An arginine on one of the target's helices gives a charged landmark to a site otherwise rich in hydrophobic side chains. The target is the coenzyme Q-binding protein COQ10 from Rhodospirillaceae, possibly just one domain of it, and the binder is a 71-residue miniprotein.

Target sequence: MRQSVQRVVPHERERIFDLVADVESYPSFLPLWKAARIIGHTADGYRTRQSLGIGPAKLDFISHTALTFPDRIVVASQDGPMRSLRMEWGLETAGPGQCRAKLDLVVEVHSRMLQKLLQATYGEMAPRLITAFERRANAVARGEIPPPPSFVPNAGTDAAPVPPGDAGKRQSAGEER

Starting binder: QPFSDFSKAELKQVYRFAKKYYKYYKKNGGDDDFGNDDAFNYRIFKNALYQIKAAYLASGDDDDFDFDFDD

Predicted complex (target, then binder):
């Protein structure tokens, strides 16, 4: 299953980035996510143990996330039930307070039967994901839920994420630091 | 036509699989560990049953398989 969609949303790309990067929040607002836990950090992202539920069946796998703040998130897996999973977010400013969110989604599972069911049932998953994150961003903007943490990759450290609302500079390497 | 490359035997097999989850969500509303929308999951598997049935009927000959899954 392969999908590529884009849509303009009325939020800054940094906000959308932080929401997508907050993978452990997915079970609270995405219908298929049962669990998501960061189990390790890399120089530019993290590894996540995820559980998706389809009826009474659970799909458990480890994924790798690469973060390029503020404009790119790539999730990939070839673990467990996944022959190939790729989710690539591209975020561009589209005017004041607006973001063009592009999502490229590839979902290939080993089970031929489950693959066809996914194509028949979740064929519109990519636009639904963009809508879900837009709704989440709206709730943050209205003060109904707290803002997401500002995720900063840490190479081999246990440092906590930057607190929400901290507008401290997140700069490219080699600047002022 | 997401099932156009399935044989009639494969269509019967995937139909039984999808019907199992349809029945599960129809019976167990409110107990789903997905935590959000039993109507969402119920609708998804209901739509899958319709698509599989359509693919089976489009494959031609006399229908000898029971596709009744309505209330």
């Amino acid at each position: 299953m392969r999908q590529s969609v884009q849509r303009v949303v009325p939020h800054e790309r940094e906000r959308i980035f932080d929401l997508v990067a907050d993978v452990e929040s997915y079970p609270s607002f995405l219908p298929l996510w049962k669990a998501a836990r960061i189990i390790g950090h890399t120089a530019d992202g993290y590894r996540t143990r995820q559980s998706l539920g389809i009826g009474p069946a659970k799909l458990d796998f480890i994924s790798h996330t690469a973060l390029t703040f503020p404009d790119r998130i790539v999730v990939a897996s070839q673990d467990g039930p996944m022959r190939s999973l790729r989710m690539e977010w591209g975020l561009e400013t589209a005017g004041p307070g607006q973001c063009r969110a592009k999502l490229d989604l590839v979902v290939e599972v080993h089970s031929r039967m489950l693959q066809k069911l996914l194509q028949a049932t979740y064929g519109e998953m990519a636009p639904r994901l963009i809508t879900a994150f837009e709704r989440r961003a709206n709730a943050v903007a209205r003060g109904e839920i707290p803002p997401p943490p500002s995720f900063v990759p840490n190479a081999g450290t246990d440092a906590a994420p930057v607190p929400p609302g901290d507008a401290g500079k997140r700069q490219s390497a080699g600047e002022e630091r | 036509q997401p099932f156009s490359d399935f044989s009639k035997a494969e269509l019967k097999q995937v139909y039984r699989f999808a019907k199992k989850y349809y029945k599960y969500y129809k019976k167990n509303g409110g107990d789903d560990d997905f935590g959000n929308d039993d109507a969402f999951n119920y609708r998804i598997f209901k739509n899958a049953l319709y698509q599989i049935k359509a693919a089976y009927l489009a494959s031609g000959d006399d229908d000898d398989f029971d596709f009744d899954f309505d209330d």

Every structure and outcome here is computed, and nothing has been measured in a lab.

That arginine, Arg112, forms salt bridges with the binder's Asp5 and Glu10. The binder's N-terminal loop lies along target Lys116 and Ala120, its first helix runs from target Met113 and Leu117 to the loop at Gly55 and Pro56, and its second helix meets target Ile54, Thr121 and Tyr122. Each round mutates the template, meaning the best design so far, and is judged against it.

Round 1 puts histidine in place of Phe6, a binder loop residue that rests against target Arg112 and Lys116. The variant underperforms in silico. It yields no reliable pose, so there are no new contacts to read, but a polar ring may be a poor partner for the hydrocarbon stems of arginine and lysine.

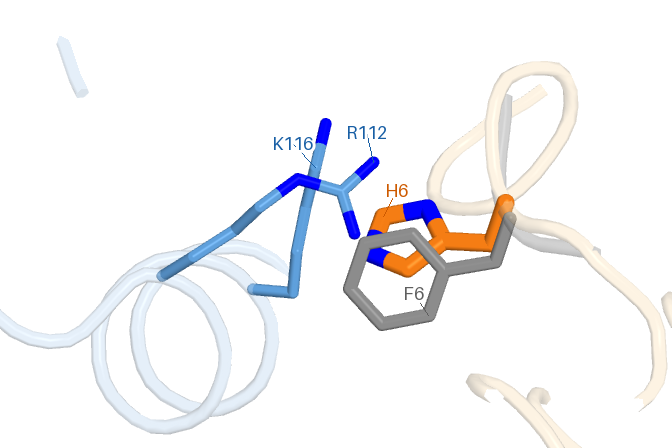
Histidine (orange) in place of Phe6 (gray), overlaid on the template's pose, with target Arg112 and Lys116 in blue. Each close-up shows one of several predicted models, with close polar atoms joined by dashes; a bond that most other predictions lack is treated as absent in the text.

Round 2 returns to the same contact with target Arg112 and Lys116, using leucine in place of Phe6. This design outperforms the template in silico and replaces it. Leu6 lies against target Lys116. Together with the histidine result, this suggests that the position needs hydrophobic character but can do without a ring.

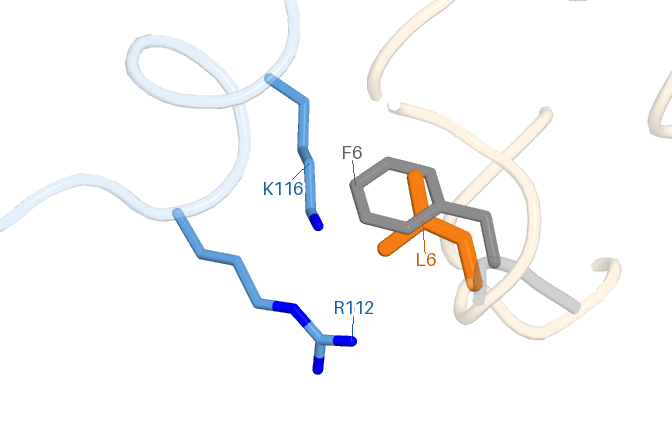
Leucine in place of Phe6, beside target Arg112 and Lys116.

Round 3 tries phenylalanine in place of Asn41, which hydrogen-bonds from the binder's second helix to target Tyr122. In silico the result is about even, and the template stays. The ring reaches target Pro31, Leu32 and Met125, and binder Phe40 picks up target Glu124, but binder Ile44 and Phe45 lose target Tyr122 and Thr121, respectively. The gains and losses plausibly cancel.

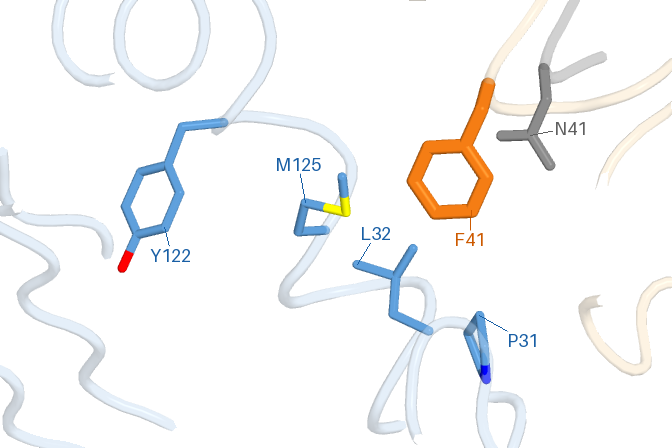
Phenylalanine in place of Asn41, with target Pro31, Leu32, Tyr122 and Met125.

Round 4 alters the binder's first helix, with arginine in place of Glu10 and leucine in place of Gln13. The glutamate pairs with target Arg112, and the glutamine touches target Met113. The double mutant underperforms in silico and cannot be placed on the target with confidence. Repulsion between the arginines is a likely cause, although neither mutation is tested alone.

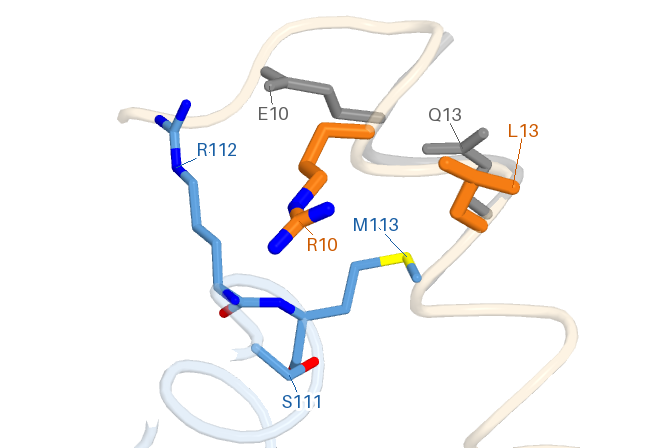
Arginine in place of Glu10 and leucine in place of Gln13, overlaid on the template's pose near target Ser111, Arg112 and Met113.

Round 5 sets tryptophan in place of Ala48, a second-helix residue that only grazes target Leu117 and Thr121. In silico, it underperforms. No dependable pose emerges, perhaps because the gap beside the target's helix is too narrow for an indole ring.

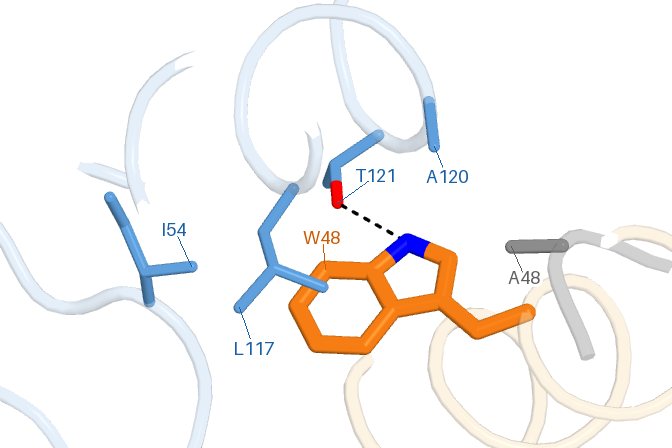
Tryptophan in place of Ala48, with target Ile54, Leu117, Ala120 and Thr121.

Round 6 brings valine in place of Tyr21, which reaches from the first helix to target Ile54, Pro56 and Leu117. The variant outperforms the template in silico by a wide margin, and Val21 is carried forward. The valine sits against target Ile54 and Gly55, while binder Asp32 gains target Pro31 and binder Phe34 gains target Leu30 and Pro31. A compact hydrophobic side chain may let the helix settle against the target's loop more comfortably than a long phenol does.

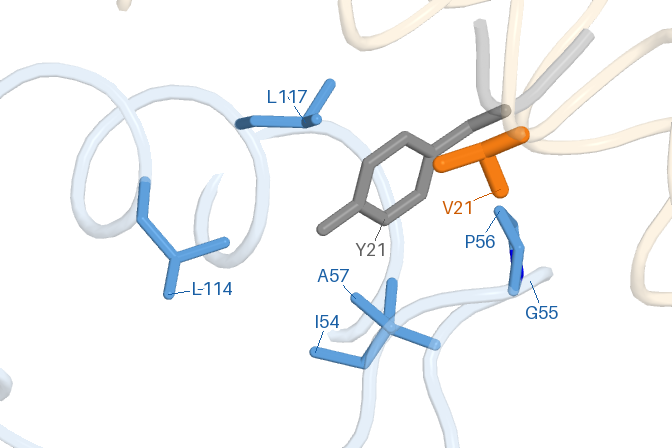
Valine in place of Tyr21, with target Ile54, Gly55, Pro56 and Leu117 among the residues drawn.

Round 7 combines isoleucine in place of Pro2 with alanine in place of Gln13. The proline, in the N-terminal loop, touches target Gln119 and Ala120, and the glutamine touches target Met113. The pair outperforms the template in silico, so both are kept. Ile2 retains proline's contacts and adds packing and a backbone hydrogen bond with target Lys116, while Ala13 still meets Met113. Binder Phe17 gains target Ile54, and the recent contacts of binder Asp32 and Phe34 disappear. Replacing proline frees a backbone NH, which could explain the gain, but the credit cannot be divided between the mutations.

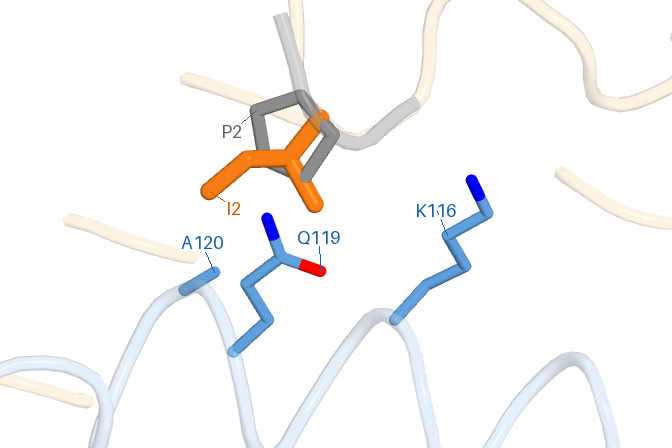
Isoleucine in place of Pro2, beside target Lys116, Gln119 and Ala120.

Round 8 has isoleucine in place of Val14 and histidine in place of Phe45. The valine, on the first helix, contacts target Met113 and Leu117, while the phenylalanine, on the second, spans target Ile54, Leu117, Thr121 and Tyr122. This combination underperforms in silico. Ile14 keeps only Met113. His45 keeps Thr121 and Tyr122, hydrogen-bonding to the latter, and binder Phe17 loses Ile54. The new polar bond apparently fails to repay the lost hydrophobic packing, though either mutation could be responsible.

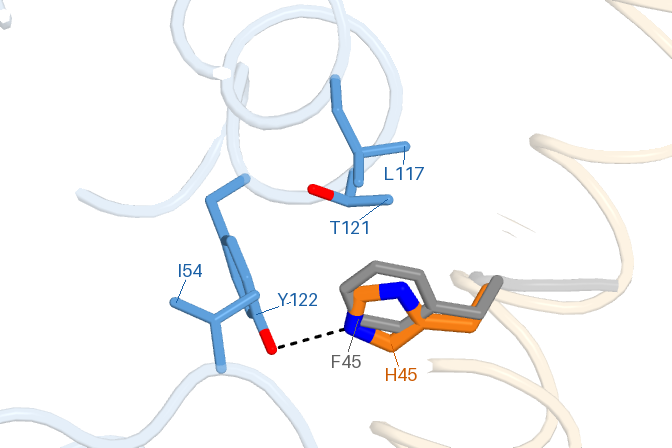
Histidine in place of Phe45, with target Ile54, Leu117, Thr121 and Tyr122.

Round 9 tests methionine in place of Ala48, which now brushes target Leu117, Ala120 and Thr121. The mutant underperforms the template in silico. Met48 does pack against Leu117 and Ala120, but the binder shifts. Its Asp33 gains hydrogen bonds to target Leu32 and Tyr122, while its Phe3, Glu10 and Phe17 lose their packing on target Leu117, Met113 and Ile54, respectively. Even a flexible side chain seems to need more room than this spot offers.

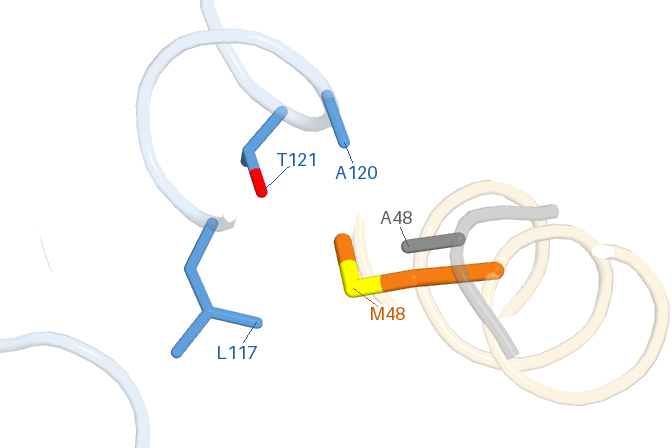
Methionine in place of Ala48, facing target Leu117, Ala120 and Thr121.

Round 10 puts alanine in place of Asp62, in the binder's acidic tail, where it has no lasting contact with the target. Performance in silico is essentially unchanged, and the mutation is not kept. The alanine finds no steady partner either, which probably explains the indifference.

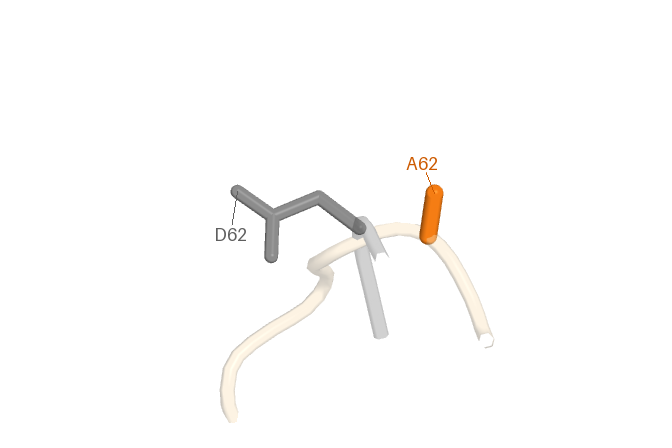
Alanine in place of Asp62, with no target residue near enough to draw.

Round 11 uses leucine in place of Phe45, the ring spanning target Ile54, Leu117, Thr121 and Tyr122. In silico the leucine underperforms. It reaches only Thr121, and binder Asn41 and Ile44 both let go of Tyr122. New contacts elsewhere, including a salt bridge from binder Asp32 to target Arg128, do not make up the difference. Hydrophobicity alone seems insufficient here, since bridging the target's strand and helix probably takes a broad nonpolar ring.

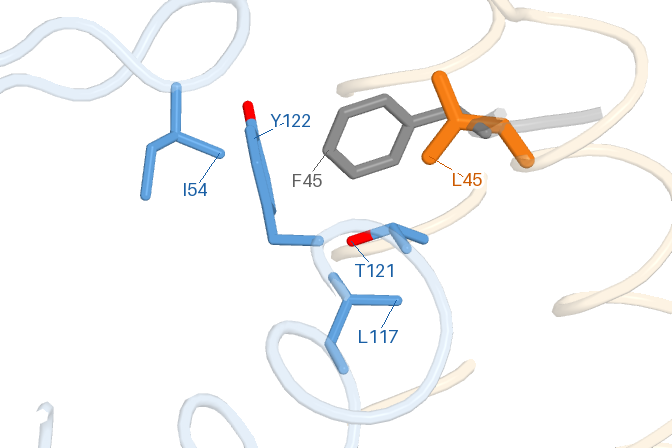
Leucine in place of Phe45, with target Ile54, Leu117, Thr121 and Tyr122.

Round 12 pairs phenylalanine in place of Asn41 with histidine in place of Phe45, changing both the hydrogen bond to target Tyr122 and that same bridging ring. The result underperforms in silico. Phe41 contacts target Pro31, Leu32, Tyr122 and Met125, while His45 again holds target Thr121 and Tyr122 but misses Ile54 and Leu117. Histidine is the likelier cause, because Phe41 alone makes little difference in round 3, albeit on an earlier template.

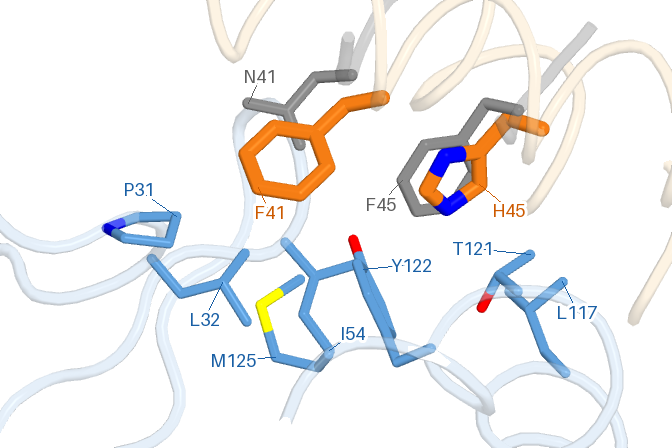
Phenylalanine in place of Asn41 and histidine in place of Phe45, near target residues including Pro31, Ile54, Leu117 and Tyr122.

Round 13 introduces leucine in place of Phe3, a loop residue lying across target Lys116, Leu117 and Ala120. It underperforms the template in silico by a large margin. Leu3 retains only Ala120, and the pose moves. Although binder Phe17 gains target Leu114, binder Ile2 and Asp5 lose their backbone hydrogen bonds to target Lys116 and Arg112. The ring appears to anchor the whole N-terminal loop, so the swap that helps at position 6 is costly here.

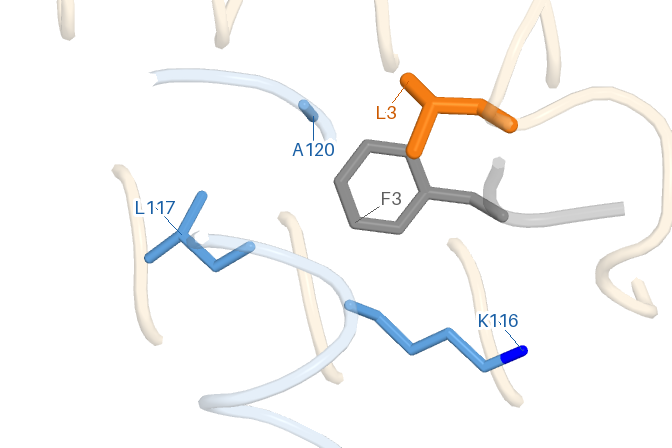
Leucine in place of Phe3, beside target Lys116, Leu117 and Ala120.

Round 14 joins valine in place of Phe17 with threonine in place of Ala48. The first-helix phenylalanine covers target Ile54, Ala57 and Leu117, and the alanine skims target Leu117, Ala120 and Thr121. Together the mutations underperform in silico. Val17 hardly reaches Leu117, and Thr48 leans on Thr121. Binder Ala18 loses Leu117, and binder Asn41 and Ile44 lose target Tyr122, though binder Asp33 gains target Leu32 and Tyr122. A hollow at position 17, crowding at 48, or both could be to blame.

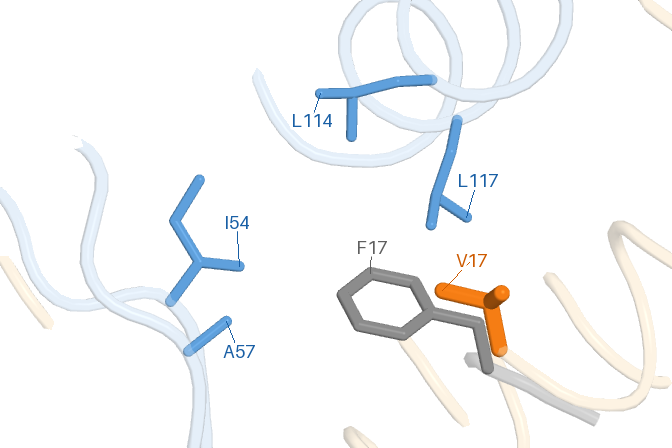
Valine in place of Phe17, with target Ile54, Ala57, Leu114 and Leu117.

Round 15 tries glycine in place of Asp61, another tail residue without a stable partner on the target. The variant roughly ties with the template in silico and is set aside. Glycine also stays out of the interface, so the lost charge and added flexibility presumably matter little.

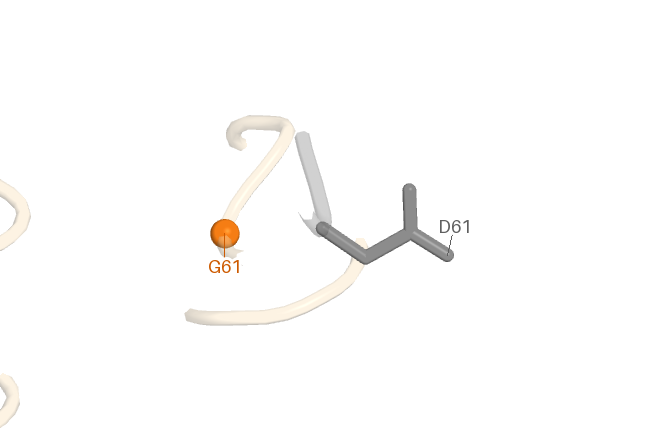
Glycine in place of Asp61, with no target residue close enough to show.

Round 16 has threonine in place of Asn36, a loop residue with no persistent target contact, and valine in place of Phe40, which rests on target Tyr122 and Arg128 from the second helix. The design comes out about level in silico, leaving the template as it is. Thr36 remains unengaged, and Val40 only just reaches Arg128. The ring's packing at this edge of the site may therefore be dispensable.

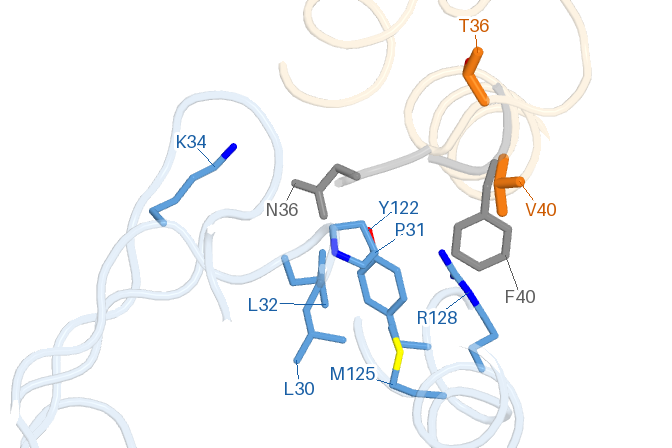
Threonine in place of Asn36 and valine in place of Phe40, near target residues including Pro31, Tyr122 and Arg128.

Round 17 sets methionine in place of Phe34, a loop residue that has no regular target contact in this template. In silico there is no appreciable change, and the mutation is not adopted. Met34 likewise finds no partner. Binder Phe17 loses target Ile54, and the contacts do not explain why that goes unpenalized.

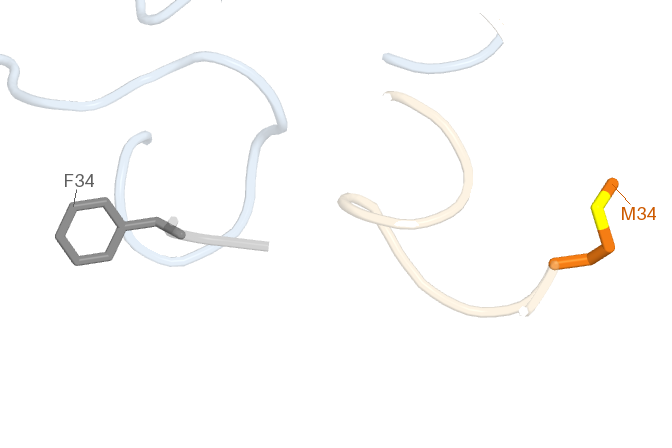
Methionine in place of Phe34, with the template overlaid on the new pose and no target residue near enough to draw.

The best design is the one from round 7, which far outperforms the start in silico and has a confidently predicted interface. It carries isoleucine in place of Pro2, leucine in place of Phe6, alanine in place of Gln13 and valine in place of Tyr21.

Final binder: QIFSDLSKAELKAVYRFAKKVYKYYKKNGGDDDFGNDDAFNYRIFKNALYQIKAAYLASGDDDDFDFDFDD

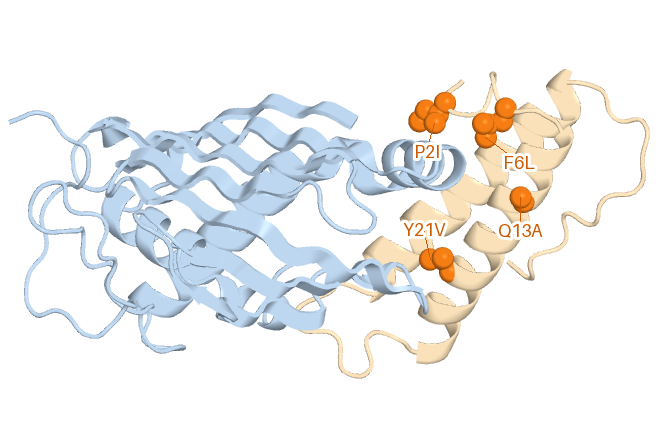
The final complex, with the target pale blue, the binder pale orange and the side chains that differ from the start as orange spheres.

The predictions favor a binder that covers the hydrophobic surface between the target's Ile54 and its helical residues Leu117, Ala120 and Thr121. Phenylalanines at binder positions 3 and 45 carry this interface, and leucine replaces neither. Phe17 probably belongs with them, though it is changed only alongside another mutation. Aliphatic side chains are preferred at binder positions 6 and 21, especially the compact valine at 21, and Ile2 and Ala13 are favored as a pair. Around this core, the best model keeps binder Asp5 and Glu10 paired with target Arg112, binder Tyr25 hydrogen-bonded to the backbone of target Gly55, and binder Asn41 bonded to target Tyr122.

The predictions disfavor bulk at binder position 48 and histidine at 6. On the weaker evidence of double mutants, they also argue against histidine at 45 and a positive charge at 10. Changes at binder positions 34, 36, 40, 61 and 62 make little computed difference, and extra contacts near target Leu32 do not compensate for loosened packing around target Ile54 and Leu117.